Nanobody replacements against a Methylocystis bryophila DUF2380 protein

The target is the DUF2380 domain-containing protein from Methylocystis bryophila: MEEQLRKACQCVALILALSTVAMRADALEPISITVLDFDYSDSSGEPQDQKAIHEARLGEFAERIRAALAGSGAYRVVAAACPATPCSAKAFAPEELFVIARRAGAKLMLFGGLHKMSTLVQWGRVELIDVDENRLLDDRHLTFRGDDEQAWRRAADYVSQKLIKQAEAKEPRQ

The starting binder is this nanobody, numbered sequentially rather than by an antibody scheme: QVQLVESGGGLVQAGGSLRLSCAASGSVRKFWVYGWYRQAPGKQRELVAAIPGNGSTIYADSVKGRFTLSRDNAKNTVYLQMNSLKPEDTAVYYCNVYNFRDYWGQGTQVTVSS

Folding the sequences together gives this model.
């Protein structure tokens, strides 16, 4: 039984490798990307404390992007090993984030934040960085209405689709 | 760090105009979000207008059509042109710059008399 399971695992790994070759040339691999934690600020002036809700949604926002990129086949999502959480632009200097991304083996780094500007209006900014060249590849701004889970999911899907489309349109090189 | 210097506030009659300025210095970049907020006595601070790095401006419904936000990236300065002022526009106006952190000016008083 253990021998059959090992052979089945090897066959599954081989099938997956053949699937990726069938979709892309064997010499081309998915681009490694680390999706850092996102930052959040709330300048809406609302009196109710929404910090815990927004922190949870922010985590789900990041995880949804990671899942979409990993499922696309265009990216390999690699985890960053950070000395503290959140692993974000607010928490670390840019130079520290680059070191963290290099240690993760990432060619690309994605980071950003969301800003609740008013009761209903959210603004977001997401930056795609070439880690080796320390070069900004894309600086995407978005505005969306709604401070609820569905609005935040749609925002994450928008970011993911733009990144996937960008990778499919041309070979990312930095 | 970022420092913000506001100017242009004052007293004006209803129907009048004022132009607020906010000069940003320090480590600022053109793609940061610049905005104006206001707080009247006893009220919550509210967004007036914001301009992200792509140039698409956002306005509160209460000021849309009367206020115009613009920016001069060469001077790292944003302007709020306030026309057709009403007594309800009376507030302390705060400049804001956002790049994953909020930076605030000290505020400038705008008073609109009847």
């Amino acid at each position: 039984m253990e021998e059959q399971l090992r052979k089945a695992c090897q066959c599954v790994a081989l099938i997956l490798a053949l699937s990726t070759v069938a979709m892309r040339a064997d010499a081309l691999e998915p681009i490694s990307i680390t999706v850092l934690d996102f930052d959040y600020s709330d300048s809406s002036g609302e009196p109710q404390d929404q910090k815990a809700i927004h922190e949870a949604r922010l985590g789900e926002f990041a995880e949804r992007i990671r899942a979409a990129l990993a499922g696309s086949g265009a990216y390999r999502v690699v985890a960053a090993a950070c000395p503290a959480t959140p692993c974000s632009a607010k928490a670390f200097a840019p130079e520290e984030l680059f070191v963290i991304a290099r240690r993760a083996g990432a060619k690309l780094m994605l980071f950003g934040g969301l800003h609740k500007m008013s009761t209903l209006v959210q603004w977001g900014r997401v930056e795609l960085i070439d880690v080796d060249e320390n070069r900004l590849l894309d600086d995407r701004h978005l505005t969306f209405r709604g401070d609820d889970e569905q609005a935040w999911r749609r925002a994450a899907d928008y970011v993911s689709q733009k990144l996937i489309k960008q990778a499919e349109a041309k070979e990312p090189r930095q | 760090q970022v420092q913000l210097v506001e100017s242009g506030g004052g007293l004006v009659q209803a129907g009048g105009s004022l132009r607020l300025s906010c000069a940003a210095s320090g480590s600022v970049r053109k793609f940061w979000v610049y905005g104006w907020y206001r707080q009247a006595p006893g009220k919550q601070r509210e967004l007036v207008a914001a301009i992200p790095g792509n140039g698409s401006t956002i306005y509160a419904d209460s000021v849309k059509g009367r206020f115009t936000l613009s920016r001069d990236n060469a001077k790292n300065t944003v302007y709020l042109q306030m026309n057709s002022l009403k007594p309800e526009d009376t507030a302390v106006y705060y400049c804001n710059v956002y790049n994953f952190r909020d930076y605030w000016g000290q505020g400038t008083q705008v008073t609109v008399s009847s």

All complexes described here are computer models, and the binding outcomes are predictions drawn from them, not measurements.

Trial 1 makes two replacements in the binder's CDR3, Tyr98→Ile and Asp102→Ser, and the result is predicted to bind worse than the start. Tyr98 originally hydrogen-bonds to the backbone of target Leu114 and rests against target His115 and Trp123, while Asp102 hydrogen-bonds to target Ser41. The variant cannot be placed reliably on the target, and neither replacement can be blamed alone.

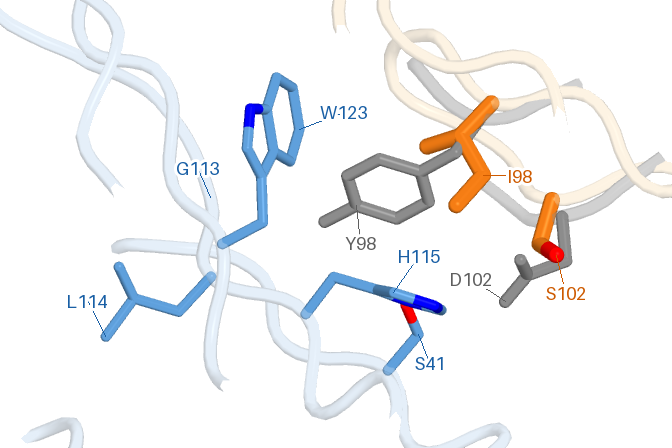
Tyr98→Ile and Asp102→Ser, with old side chains in gray, new ones in orange, and target residues including Ser41, Leu114, His115 and Trp123 in blue. In every panel, a dashed line is a polar contact in that particular model; the text goes by what most predictions agree on, which may be fewer bonds.

Trial 2, Tyr98→Trp, is predicted to be tolerated, with no clear gain. The larger ring trades the backbone bond for one to target Ser41 and lies along target Gly113, Leu114, His115 and Trp123. The exchange appears to be roughly even, and the starting design remains the current lead.

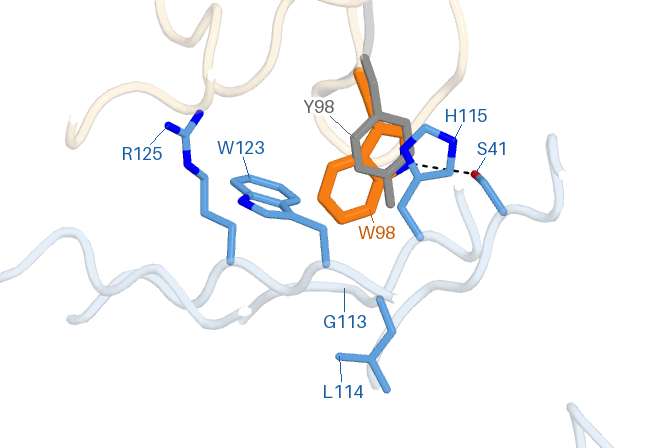
Tyr98→Trp beside target Ser41, Gly113, Leu114, His115 and Trp123.

In trial 3, Phe31→Leu in CDR1 is predicted to be harmful. Phe31 lies against target Arg125, and an aromatic face may suit that flat, positive group better than a branched chain does. The modelled position of the variant is too uncertain to confirm this.

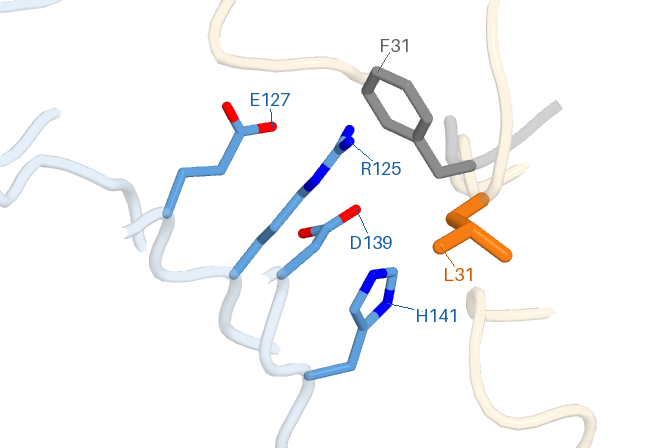
Phe31→Leu near target Arg125, Glu127, Asp139 and His141.

Trial 4 introduces Arg101→Gly in CDR3, which is predicted to be damaging. Arg101 leans on target Lys90 and hydrogen-bonds to its backbone. Glycine removes the side chain and may loosen the loop, though there is no dependable model of the new contacts.

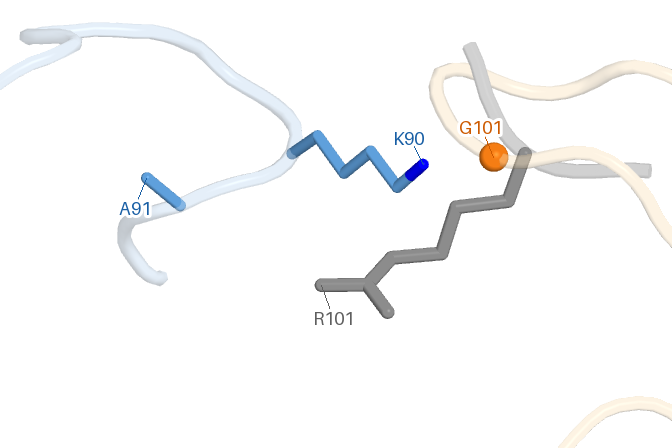
Arg101→Gly with target Lys90 and Ala91.

With Pro52→Arg in CDR2, the design in trial 5 is predicted to bind better. Proline sits against target Trp123 and His141. Arginine keeps the Trp123 contact and hydrogen-bonds to target Thr143 and the backbone of target Leu142. A long hydrogen-bond donor probably suits this strand, whose polar groups proline cannot engage. Elsewhere, binder Ala50 and Ile58 meet target Trp123, while binder Tyr98 loses its hold on target Leu114 and Trp123. This design becomes the current lead.

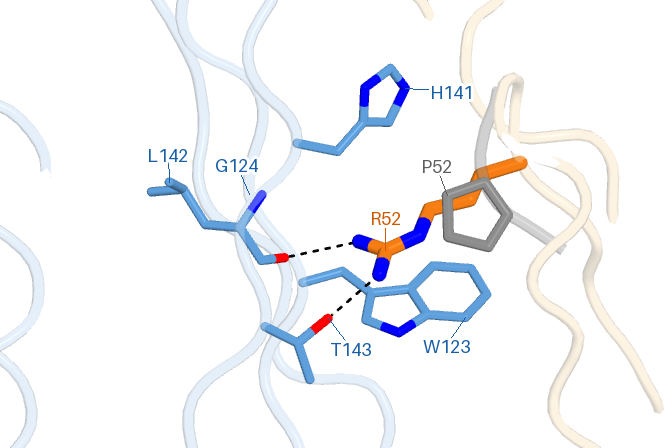
Pro52→Arg beside target Trp123, His141, Leu142 and Thr143.

Trial 6 repeats Tyr98→Trp on the current lead, and the design is predicted to bind far better. Here the tyrosine only grazes target Asp39 and Gly113, whereas tryptophan hydrogen-bonds to target Ser41 and presses against target Gly113, His115 and Arg125. Only Arg52 distinguishes this design from that of trial 2, so it may shift the binder into a position where the larger ring fills a gap. Trp98 is carried forward.

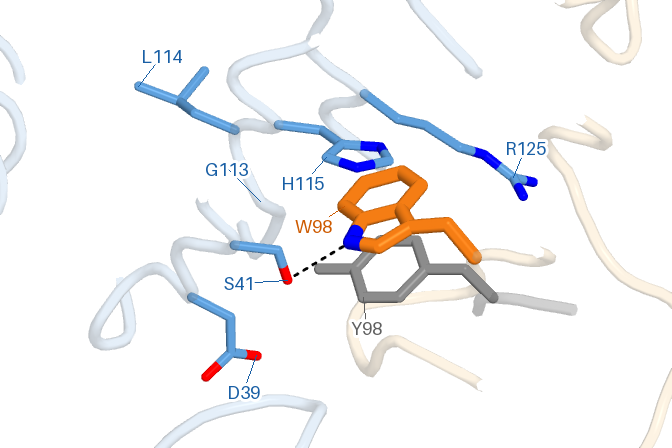
Tyr98→Trp among target Asp39, Ser41, Gly113, His115 and Arg125.

Trial 7 combines Arg52→Leu with Trp98→Asp and is predicted to be highly damaging. Leucine still touches target Trp123 but cannot make the bonds to target Leu142 and Thr143. Aspartate hydrogen-bonds to target Ser41 and His115, yet gives up the ring's contact with target Gly113 and Arg125. Both losses plausibly matter, in unknown shares.

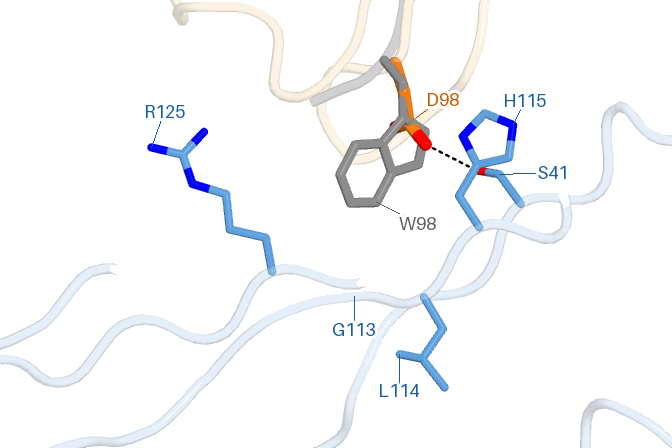
Trp98→Asp with target Ser41, Gly113, His115 and Arg125.

In trial 8, Phe100→Asp in CDR3 is predicted to be harmful. The phenyl ring covers target Ala89, Phe111, Gly112, Gly113 and Arg125, while aspartate reaches only target Ala89 and Lys90. Glycines leave a strand's backbone exposed, which probably favors a flat ring over a short, charged group.

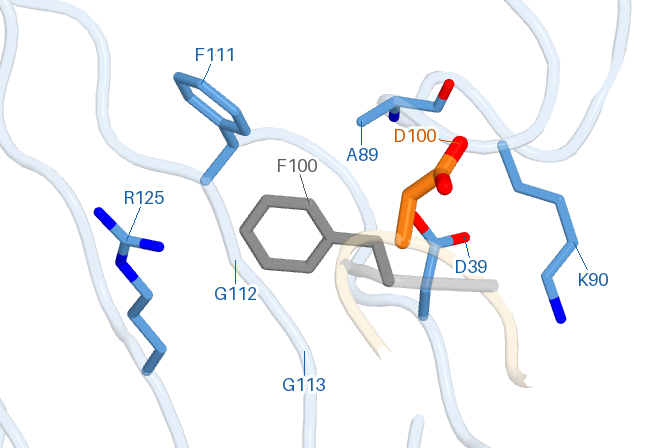
Phe100→Asp near target Ala89, Lys90, Phe111, Gly112 and Gly113.

Trial 9 pairs Val28→Gly in CDR1 with Phe100→Tyr, and together they are predicted to be advantageous. Tyrosine keeps the ring over target Ala89 and Phe111 through Gly113, and adds a hydrogen bond to target Glu127. Binder position 28 has no lasting contact before or after, so the new hydroxyl is the more visible explanation, but its effect is not isolated. Both replacements join the current lead.

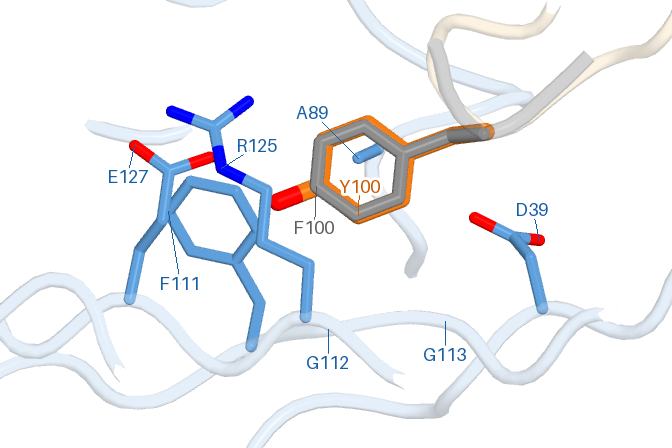
Phe100→Tyr beside target Ala89, Phe111, Gly112, Gly113 and Glu127.

The design in trial 10, carrying Arg52→Trp and Gly53→Gln in CDR2, is predicted to bind worse. Tryptophan contacts target Met117, Trp123 and His141 and hydrogen-bonds to the histidine, but the bonds to target Leu142 and Thr143 disappear. Gln53 merely brushes target Arg125 and Asp139, where glycine had no stable contact. Added bulk may be a poor substitute for arginine's bonds, although the glutamine could also contribute.

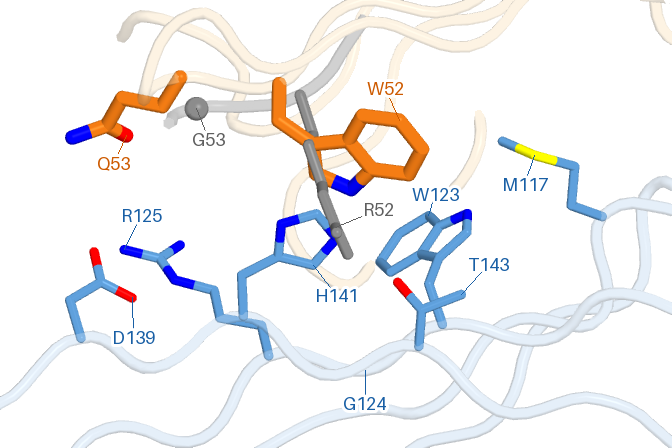
Arg52→Trp and Gly53→Gln with target Met117, Trp123, Asp139, His141 and Thr143.

Trial 11 makes Arg29→Gln in CDR1 and Trp98→Met, a pair predicted to be harmful. Arg29 hydrogen-bonds to the backbones of target Ala89 and Phe92 and touches target Pro94, and glutamine keeps none of this. Methionine stays against target Ser41 and His115 but lacks tryptophan's hydrogen bond and its reach to target Gly113 and Arg125. From this trial alone, either loss could be responsible.

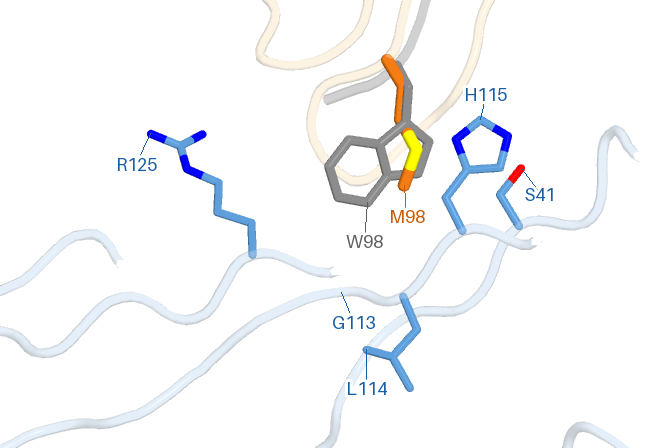
Trp98→Met near target Ser41, Gly113, His115 and Arg125.

Trial 12, Tyr100→Ile, is predicted to be damaging. Isoleucine touches target Asp39, Ala89, Lys90 and Gly112 but loses target Phe111, Gly113 and the bond to Glu127. Together with trial 8, this suggests that the site prefers an aromatic ring and that hydrophobicity alone is not enough.

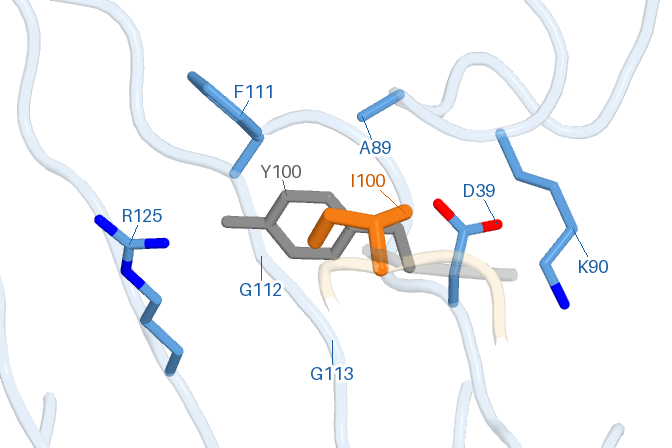
Tyr100→Ile among target Asp39, Ala89, Lys90, Phe111, Gly112 and Gly113.

In trial 13, Arg29→Lys is predicted to be harmless, and the current lead stays. Lysine makes no persistent contact, so arginine's bonds to target Ala89 and Phe92 seem dispensable, at least while a positive charge remains. This points tentatively to Trp98→Met as the costlier replacement in trial 11.

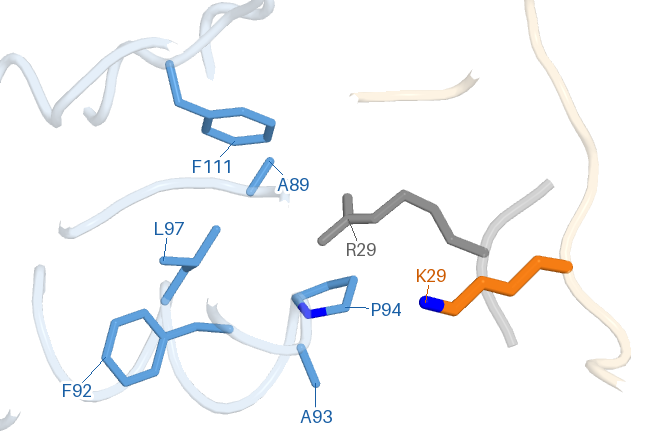
Arg29→Lys beside target Ala89, Phe92 and Pro94.

Trial 14 brings Val33→Trp in CDR1 and Ile58→Val in CDR2, and the variant is predicted to bind worse. Val33 touches only target Trp123, whereas tryptophan also reaches target Met117, Gly124 and Arg125 and hydrogen-bonds to target His115. The shorter Val58 keeps target Trp123 but loses target Val121. With so much contact gained, the contacts do not readily explain the outcome.

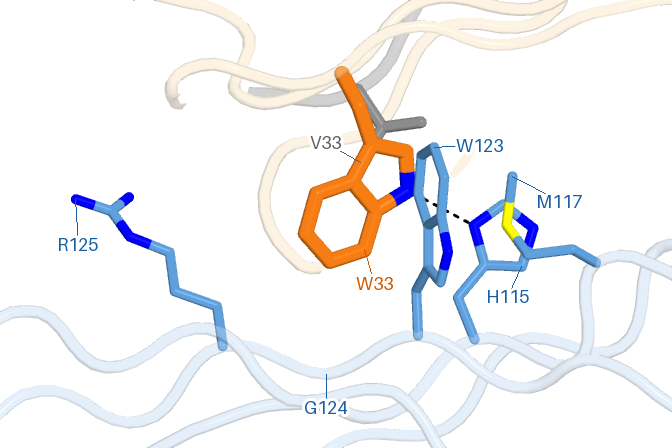
Val33→Trp with target His115, Met117, Trp123, Gly124 and Arg125.

Trial 15 combines Gly53→Asp and Arg101→Ser, which together are predicted to be tolerated, leaving the current lead in place. Unlike glycine, Asp53 hydrogen-bonds to target His141, but it also sits near the negative charge of target Asp139, and the effects may cancel. Serine touches target Lys90, as arginine does in the current lead, so a long side chain may be unnecessary here.

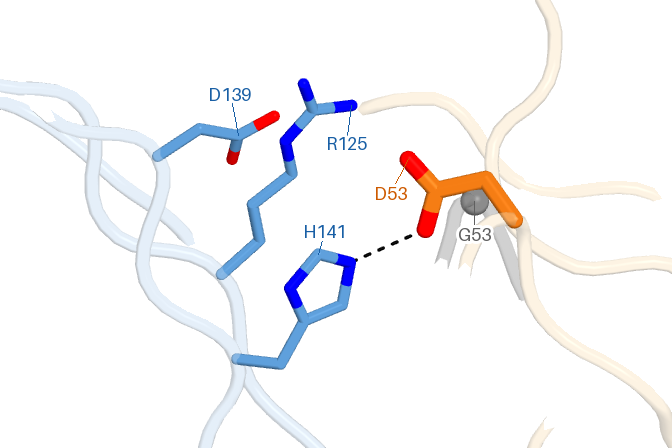
Gly53→Asp near target Arg125, Asp139 and His141.

The best design overall comes from trial 9. It carries Val28→Gly, Pro52→Arg, Tyr98→Trp and Phe100→Tyr, has a confidently modelled interface, and is predicted to bind far better than the start: QVQLVESGGGLVQAGGSLRLSCAASGSGRKFWVYGWYRQAPGKQRELVAAIRGNGSTIYADSVKGRFTLSRDNAKNTVYLQMNSLKPEDTAVYYCNVWNYRDYWGQGTQVTVSS

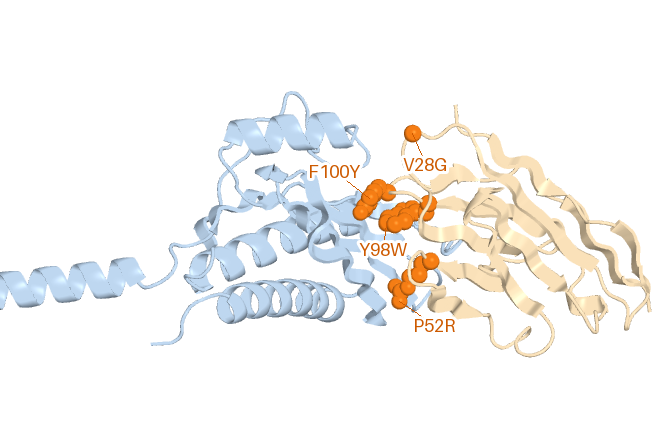
The whole final complex, with the target in pale blue, the binder in pale orange and the side chains that differ from the start as orange spheres.

Against this target, the predictions favor aromatic rings at binder positions 98 and 100, laid over the target strand from Phe111 to His115. Each does best with a hydrogen-bonding group: Trp98 reaches target Ser41, and Tyr100, introduced alongside Gly28, reaches target Glu127. They also favor arginine at binder position 52, bonded to target Leu142 and Thr143, and the advantage of Trp98 appears only with it present. Around target Trp123, the favored design keeps the modest hydrophobic side chains of binder Val33, Ala50 and Ile58.

The predictions disfavor non-aromatic residues at binder position 100, leucine at 31 and glycine at 101. They also disfavor the paired replacements that remove the ring at 98, put a hydrophobic residue in place of Arg52, or enlarge 33 while trimming 58. They leave more freedom at binder position 29, which accepts lysine, and at 53 and 101, which accept aspartate and serine together.